# Editing a nanobody against a Cyanovirin-N domain protein

The target, a Cyanovirin-N domain protein: MKLPFRGFALLTIASSLLTINFGISLPAQAAISCEPGTVIYHPNNSLATCLLAQDMNVQVSSPVAGTSNFPCKAKSYILFDEKGQFTSCELSEKIQIRNGNLVETCPAEYRVKLAVSDKGVVSITCTPS

The starting nanobody, numbered sequentially along its chain: QLQLVESGGGLVQPGGSLRLSCAASGFVTGSYLSAWVRQPHGKGLEYIATIYRDPNKIWYSDSVKGRFTISRDNAKNTLYLQMNSLKPEDTAMYYCARLVLDDDGEAREYKGQGTQVTVSS

A model of the two together, with the target as the first chain:
């Protein structure tokens, strides 16, 4: 996502830049349509998980890896961390996952999960749902 | 370690009723909801009913609303699904699941081994 977040602490504060520069770039947010009665919030009241009411494409951008697209399946749960960053969904269609020169296919109806290390390194796993 | 064990599946004729049970044992911390999830042969998983730990909010998918009822007995640590007006398209493996958001902000789904429900004339 490339938005004019000119008030980003990422752009003006060095200590905030070290923590905020990683993984914050989301597209113009499509409203997340949750099935009612399926929402769990983090303690800070940000959305943690819900069942999606409709398929949606989630874009995740990283300064190192560029933009990745995750087509998330309706009627399956989607997960976000406390910073509002996407971490997991069940796929509505297959995707390719790149790690350096290695490319692997994650099939439709498999679950992807993004894990962020303490150093901000993102790993992607793909498992059957 | 949370374990979930389903029971009560079987063969039933269309229009019939069946009651599923899910015994929970073990421990998790954090917020969670409990769910019934089904998987017709060769197809993906479908969440059909959920109930929150606290408050006791309930949700049903359109495919089962009005026919199925989710409930919980906290004293027995058991989740139930009353299924009425069963249709052949309700034929599936039925799983009890718990979607947990732990105190570290990580999400995890626990799912049992499943119980088969077959609706056939």
């Amino acid at each position: 996502m490339k938005l004019p977040f000119r008030g980003f602490a990422l752009l003006t504060i060095a200590s905030s830049l070290l923590t905020i520069n990683f993984g914050i770039s989301l597209p113009a947010q499509a409203a997340i349509s949750c099935e009612p009665g399926t929402v769990i919030y983090h303690p800070n009241n940000s959305l943690a998980t819900c069942l999606l009411a409709q398929d949606m494409n989630v874009q995740v951008s990283s300064p190192v890896a560029g933009t990745s697209n995750f087509p998330c399946k309706a009627k399956s749960y989607i997960l976000f961390d406390e910073k509002g960053q996407f971490t997991s969904c069940e796929l509505s269609e297959k995707i390719q996952i790149r790690n350096g020169n290695l490319v692997e296919t994650c099939p439709a109806e498999y679950r992807v999960k993004l894990a962020v290390s303490d150093k901000g390194v993102v790993s992607i796993t793909c498992t059957p749902s | 370690q949370l374990q979930l064990v389903e029971s009560g599946g079987g063969l039933v004729q269309p229009g019939g009723s069946l009651r599923l049970s899910c015994a929970a044992s073990g421990f998790v911390t954090g917020s969670y909801l409990s769910a019934w999830v089904r998987q017709p042969h060769g197809k993906g998983l479908e969440y059909i009913a959920t109930i929150y730990r606290d408050p006791n909010k309930i949700w049903y998918s359109d495919s089962v609303k009005g026919r199925f009822t989710i409930s919980r007995d906290n004293a027995k640590n058991t989740l139930y699904l009353q299924m009425n007006s069963l249709k052949p398209e309700d034929t599936a493996m039925y799983y009890c699941a718990r979607l947990v958001l732990d105190d570290d902000g990580e999400a995890r789904e626990y799912k049992g081994q499943g119980t088969q429900v077959t609706v056939s004339s």

Every structure and binding effect described here is a computed prediction, with no measurement behind it.

## S31N

What happens when binder Ser31, in the first binding loop (CDR1), becomes a somewhat larger asparagine?

Result: The variant ranks lower than the starting design. Ser31 only grazes target Ile40, and the variant cannot be placed reliably on the target, so the contacts leave the drop unexplained.

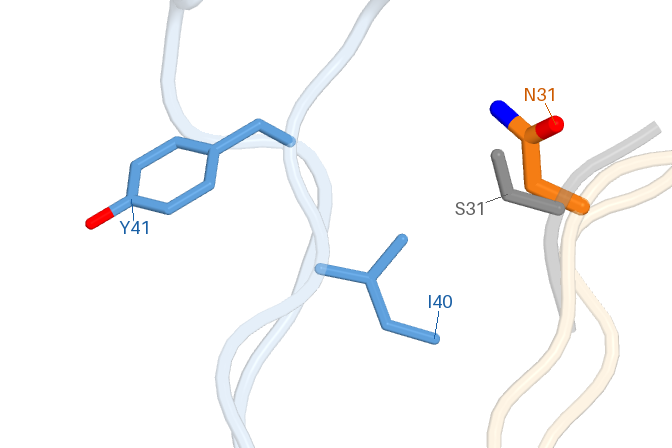
S31N near target Ile40 and Tyr41, with the old side chain gray, the new one orange and target residues blue. The close-ups each come from a single predicted structure, whose polar contacts are dashed; the description keeps to bonds found in a majority of the models.

## G105F

How does the binder fare with phenylalanine in place of Gly105, in its third binding loop (CDR3)?

Result: The edit is expected to hurt. Gly105 brushes target His42, and with phenylalanine no dependable binding pose emerges. The loop may need glycine's flexibility or lack room for a ring.

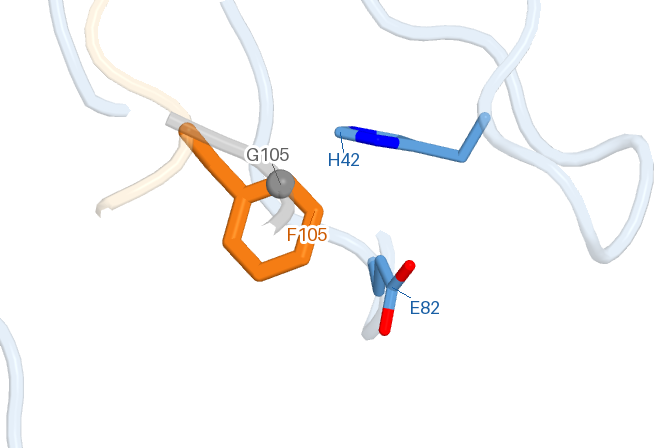
G105F with target His42 and Glu82.

## Y32F

What does removing the hydroxyl from binder Tyr32 in CDR1 do?

Result: This variant is a poorer predicted binder. Tyr32 makes only glancing contact with target Ile40, and the variant's placement is uncertain, so the hydroxyl's role is unclear.

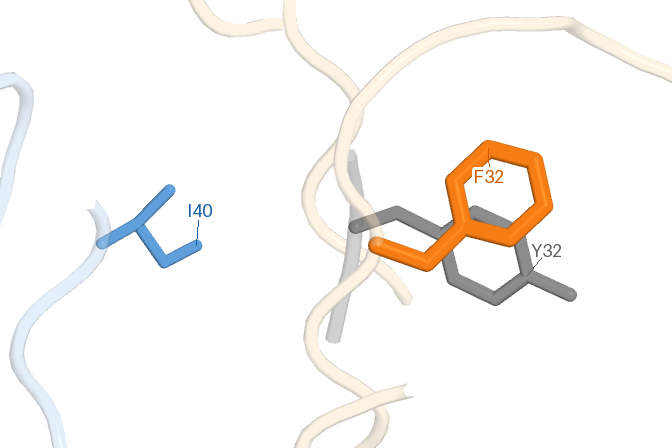
Y32F with target Ile40.

## R108G

What follows when binder Arg108 in CDR3 gives up its long, positive side chain to become glycine?

Result: The variant ranks higher and replaces the starting design as the current lead. Arg108 has no lasting contact with the target, and Gly108 just reaches target Tyr77. So faint a contact explains little, though glycine may let the loop settle more comfortably.

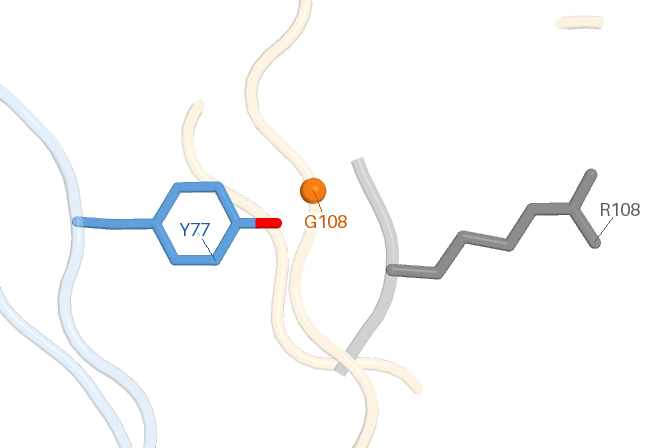
R108G with target Tyr77.

## L33R

How does a charged arginine compare with binder Leu33, at the end of CDR1?

Result: The edit is predicted to diminish binding sharply. Leu33 rests against target Thr38 and Ile40, while the arginine variant finds no reliable pose. A long, charged side chain probably suits this close, largely nonpolar contact badly.

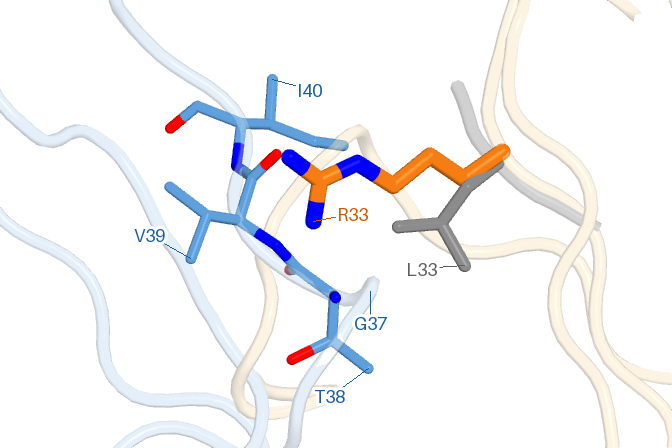
L33R laid onto the earlier design's pose, with target Gly37, Thr38, Val39 and Ile40.

## L33T

What if the same binder leucine becomes a small, polar threonine?

Result: The variant ranks far lower than the current lead. Thr33 keeps no steady hold on target Thr38 or Ile40, and the binder shifts. Binder Tyr52, Leu99 and Leu101 lose their packing against target Val39, Tyr77 and Ala48, respectively, although binder Glu109 gains a hydrogen bond to Tyr77. Together, the edits at position 33 suggest that leucine's size and hydrophobicity both matter.

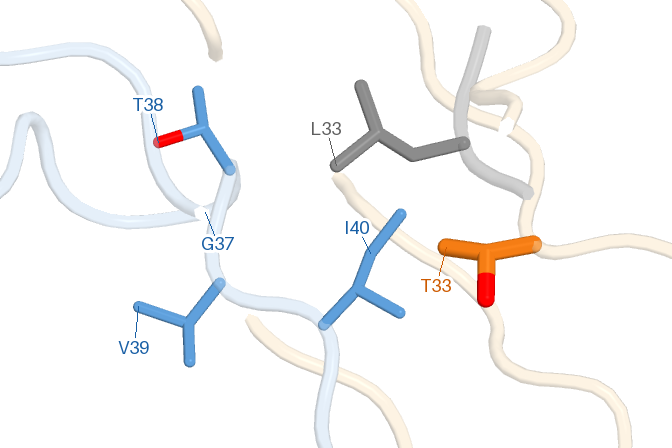
L33T with target Gly37, Thr38, Val39 and Ile40.

## L101K

What is the effect of a positively charged lysine in place of binder Leu101 in CDR3?

Result: This is a much poorer predicted binder. Leu101 nestles against target Ile40, His42 and Ala48. The variant adopts a different pose, in which Lys101 merely skims target Glu82. The original patch probably offers too little to pay for burying a charge.

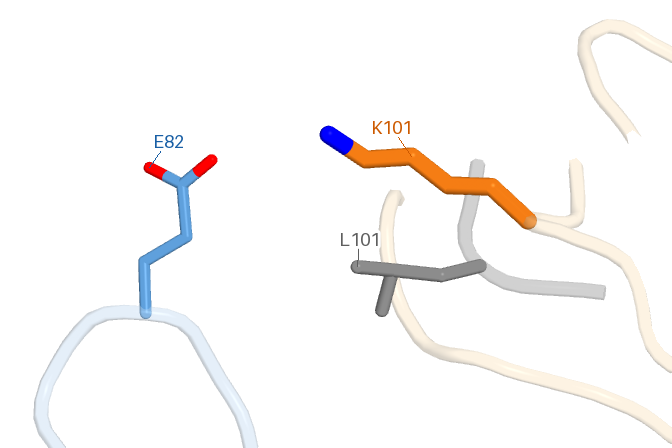
L101K near target Glu82, with the old binder laid onto the new pose.

## E106L

How does trading the binder's acidic Glu106, also in CDR3, for a nonpolar leucine play out?

Result: The edit is expected to hurt badly. Glu106 forms a salt bridge with target Lys113, which leucine cannot make, and the variant has no trustworthy placement. The charge pair likely helps anchor the loop.

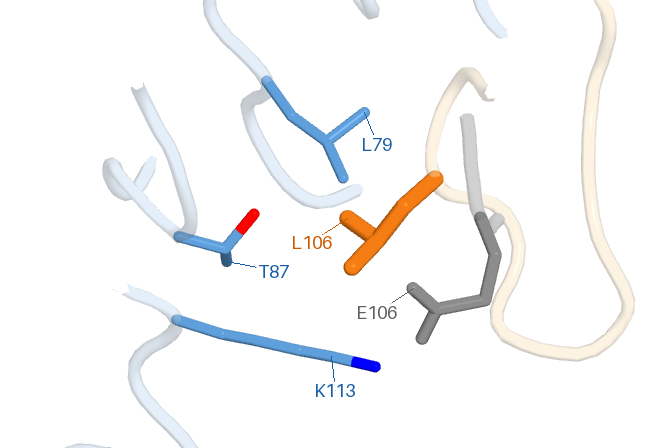
E106L laid onto the earlier design's pose, with target Leu79, Thr87 and Lys113.

## L101Y

How does an aromatic tyrosine do in place of binder Leu101?

Result: The variant ranks far lower. Tyr101 still lies against target Ile40 and His42 but gives up Ala48, and the pose moves. Binder Leu99 comes off target Ile40, and binder Ala107 loses its backbone hydrogen bond to target Tyr77. Taken with the lysine variant, this suggests a site that favors a compact, nonpolar side chain.

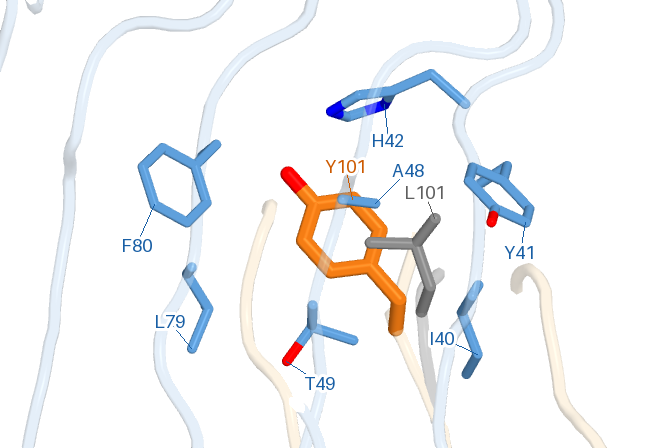
L101Y among target residues including Ile40, His42 and Ala48.

## W59E

What happens when binder Trp59, just past the second binding loop (CDR2), becomes glutamate?

Result: The edit is predicted to diminish binding greatly. Trp59 covers target Pro36 and Gly37, and without it the binder cannot be placed with confidence. Proline and glycine offer a shallow surface that plausibly suits a broad ring much better than a charged carboxylate.

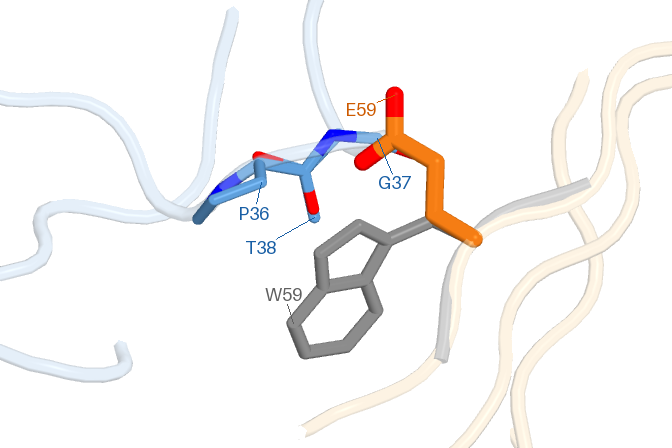
W59E laid onto the earlier design's pose, with target Pro36, Gly37 and Thr38.

## S34D

What does a negatively charged aspartate do in place of binder Ser34, just after CDR1?

Result: The variant is a better predicted binder, so S34D joins R108G in the current lead. Neither serine nor aspartate touches the target consistently, so direct contacts do not explain the gain. An effect on the binder's own shape is possible.

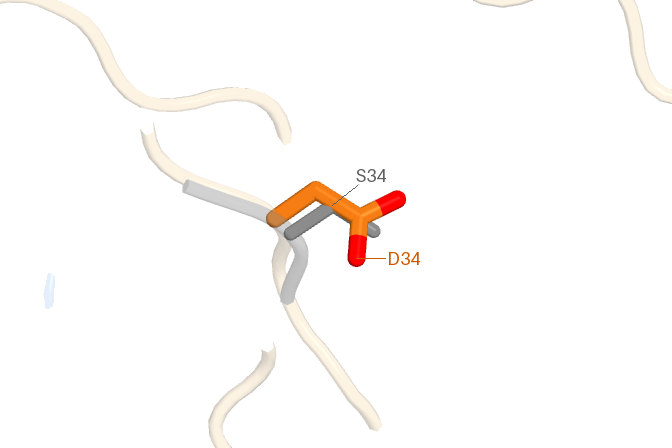
S34D, with no target residue close enough to be drawn.

## E109L

How does the binder respond when Glu109, near the end of CDR3, becomes leucine?

Result: The edit is predicted to boost binding and is carried into the current lead. Glu109 leans on target Leu51, whereas Leu109 lies against both Leu51 and Tyr77. Elsewhere, binder Leu45 now meets target Lys75, and binder Tyr47 gains packing against target Glu35 and a hydrogen bond to the Lys75 backbone. Leucine probably matches the hydrophobic Leu51 and Tyr77 surface better than an acid does.

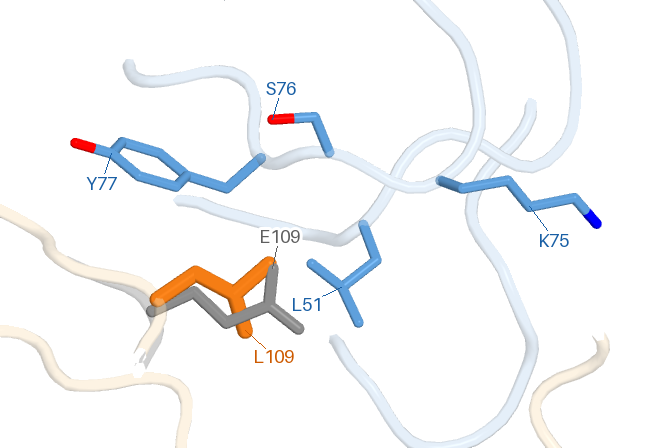
E109L with target Leu51, Lys75, Ser76 and Tyr77.

## Y52S

What if binder Tyr52 in CDR2 becomes serine, which has a hydroxyl but no ring?

Result: The variant ranks far lower. Tyr52 sits against target Gly37 and Val39 and hydrogen bonds to the Val39 backbone, while Ser52 makes no stable contact. The binder shifts: its Leu33 trades target Thr38 for Tyr77, and its Leu45 and Tyr47 also change partners. The ring likely supplies both packing surface and the reach needed for the hydrogen bond.

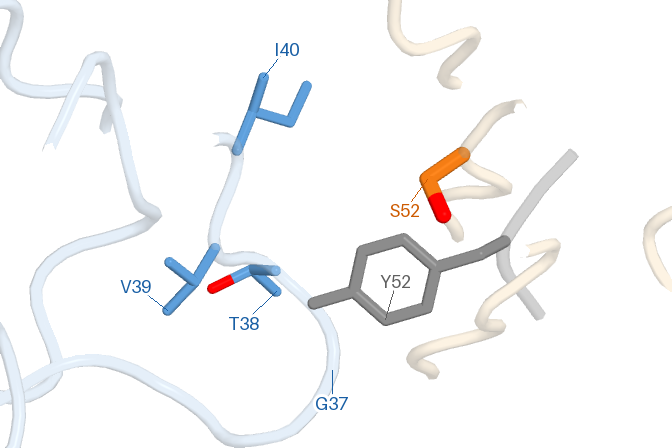
Y52S with target Gly37, Thr38, Val39 and Ile40.

## L99I

How does binder Leu99 in CDR3 compare with its isomer, isoleucine?

Result: The isoleucine variant is a much poorer predicted binder. Leu99 fits among target Ile40, Thr49, Cys50, Leu51 and Tyr77, of which Ile99 keeps only Tyr77. In the shifted pose, binder Tyr47 moves onto target Ser76 and Tyr77 and loses its hydrogen bond to Lys75. Isoleucine branches closer to the backbone, so shape seems to matter here beyond hydrophobicity alone.

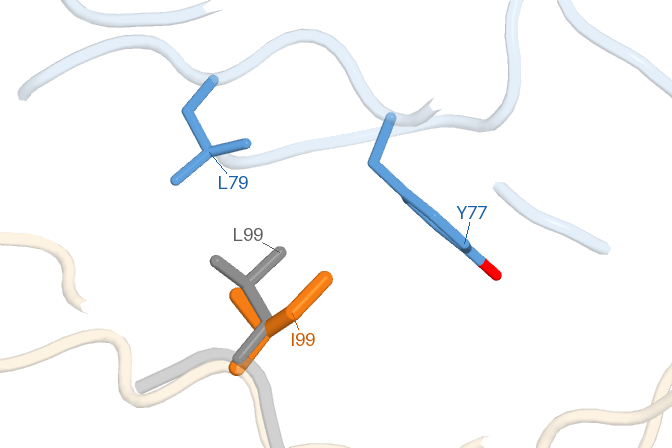
L99I near target Tyr77 and Leu79, with the old binder laid onto the new pose.

## S31N with S34D, R108G and E109L

What does changing binder Ser31 to asparagine do in the current lead?

Result: The variant ranks about the same, and the edit is not kept. Asn31 presses against target Ile40, which serine only brushes, yet the closer contact brings no clear benefit. The same edit ranks lower in the starting design, so its effect appears to depend on the rest of the binder.

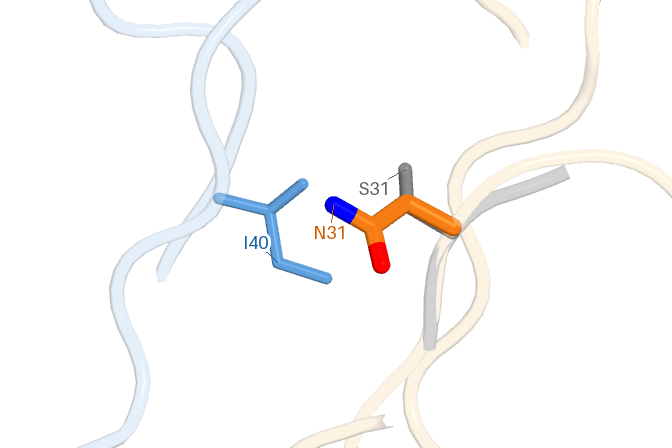
S31N with target Ile40.

## L99W

What comes of replacing binder Leu99 with a large, aromatic tryptophan?

Result: The edit is expected to hurt severely. Trp99 keeps target Tyr77 but leaves Ile40, Thr49, Cys50 and Leu51 for Leu79 and Arg111. As the pose shifts, binder Leu33 loses target Thr38, and new contacts such as binder Tyr52 against target Ile40 do not compensate. The ring is probably too large for a site that, as isoleucine also suggests, selects for leucine's shape.

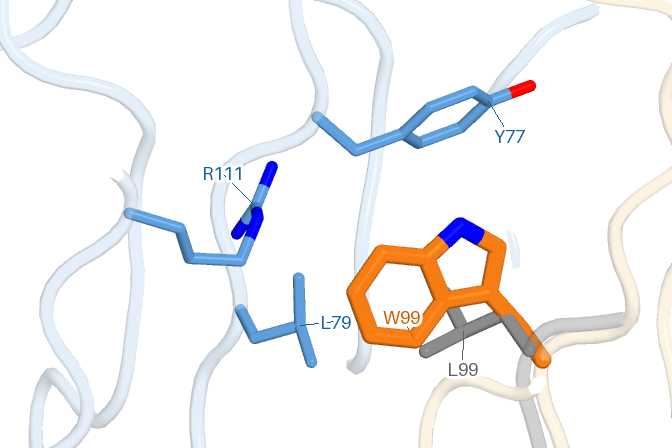
L99W near target Tyr77, Leu79 and Arg111, with the old binder laid onto the new pose.

## S34D, R108G and E109L together

The best design overall carries S34D, R108G and E109L. It ranks far higher than the starting design, and its interface is predicted with confidence.

Its sequence: QLQLVESGGGLVQPGGSLRLSCAASGFVTGSYLDAWVRQPHGKGLEYIATIYRDPNKIWYSDSVKGRFTISRDNAKNTLYLQMNSLKPEDTAMYYCARLVLDDDGEAGLYKGQGTQVTVSS

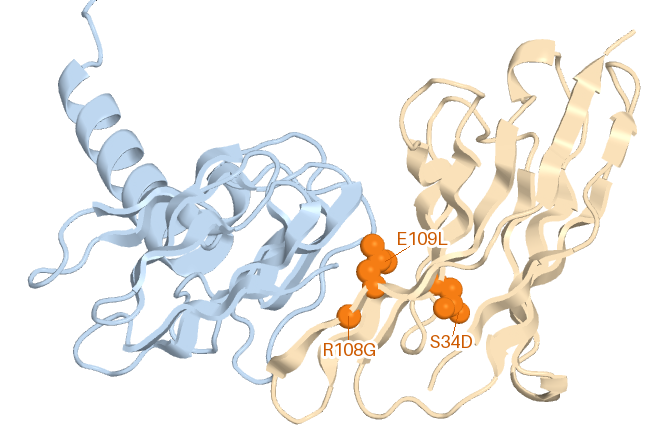
The whole final complex, with the target pale blue, the binder pale orange and side chains that differ from the start as orange spheres.

## What this target wants from a binder

The predictions favor a core of binder leucines over the target surface around Ile40, Leu51 and Tyr77. Binder Leu99 sits at the center, with Leu33 against target Thr38 and Ile40, Leu101 against target Ile40 and Ala48, and Leu109 against target Leu51 and Tyr77.

Along the target loop from Pro36 to Val39, they favor aromatic side chains: binder Trp59 for its broad face, and Tyr52 for packing and a hydrogen bond to the backbone. They also favor an acid at binder position 106, opposite target Lys113. Binder Tyr47, Thr50 and Ala107 add modelled hydrogen bonds, though no variant tests these positions. Binder Asp34 and Gly108 are expected to help, perhaps indirectly.

The predictions argue against adding charge or changing side-chain shape at binder positions 33, 99 and 101, removing the rings at 52 and 59, and, less strongly, placing phenylalanine at 32 or 105. The value of replacing glutamate with leucine appears to depend on what it faces: the edit is expected to help beside target Leu51 and Tyr77, and to hurt greatly where it removes the salt bridge to target Lys113.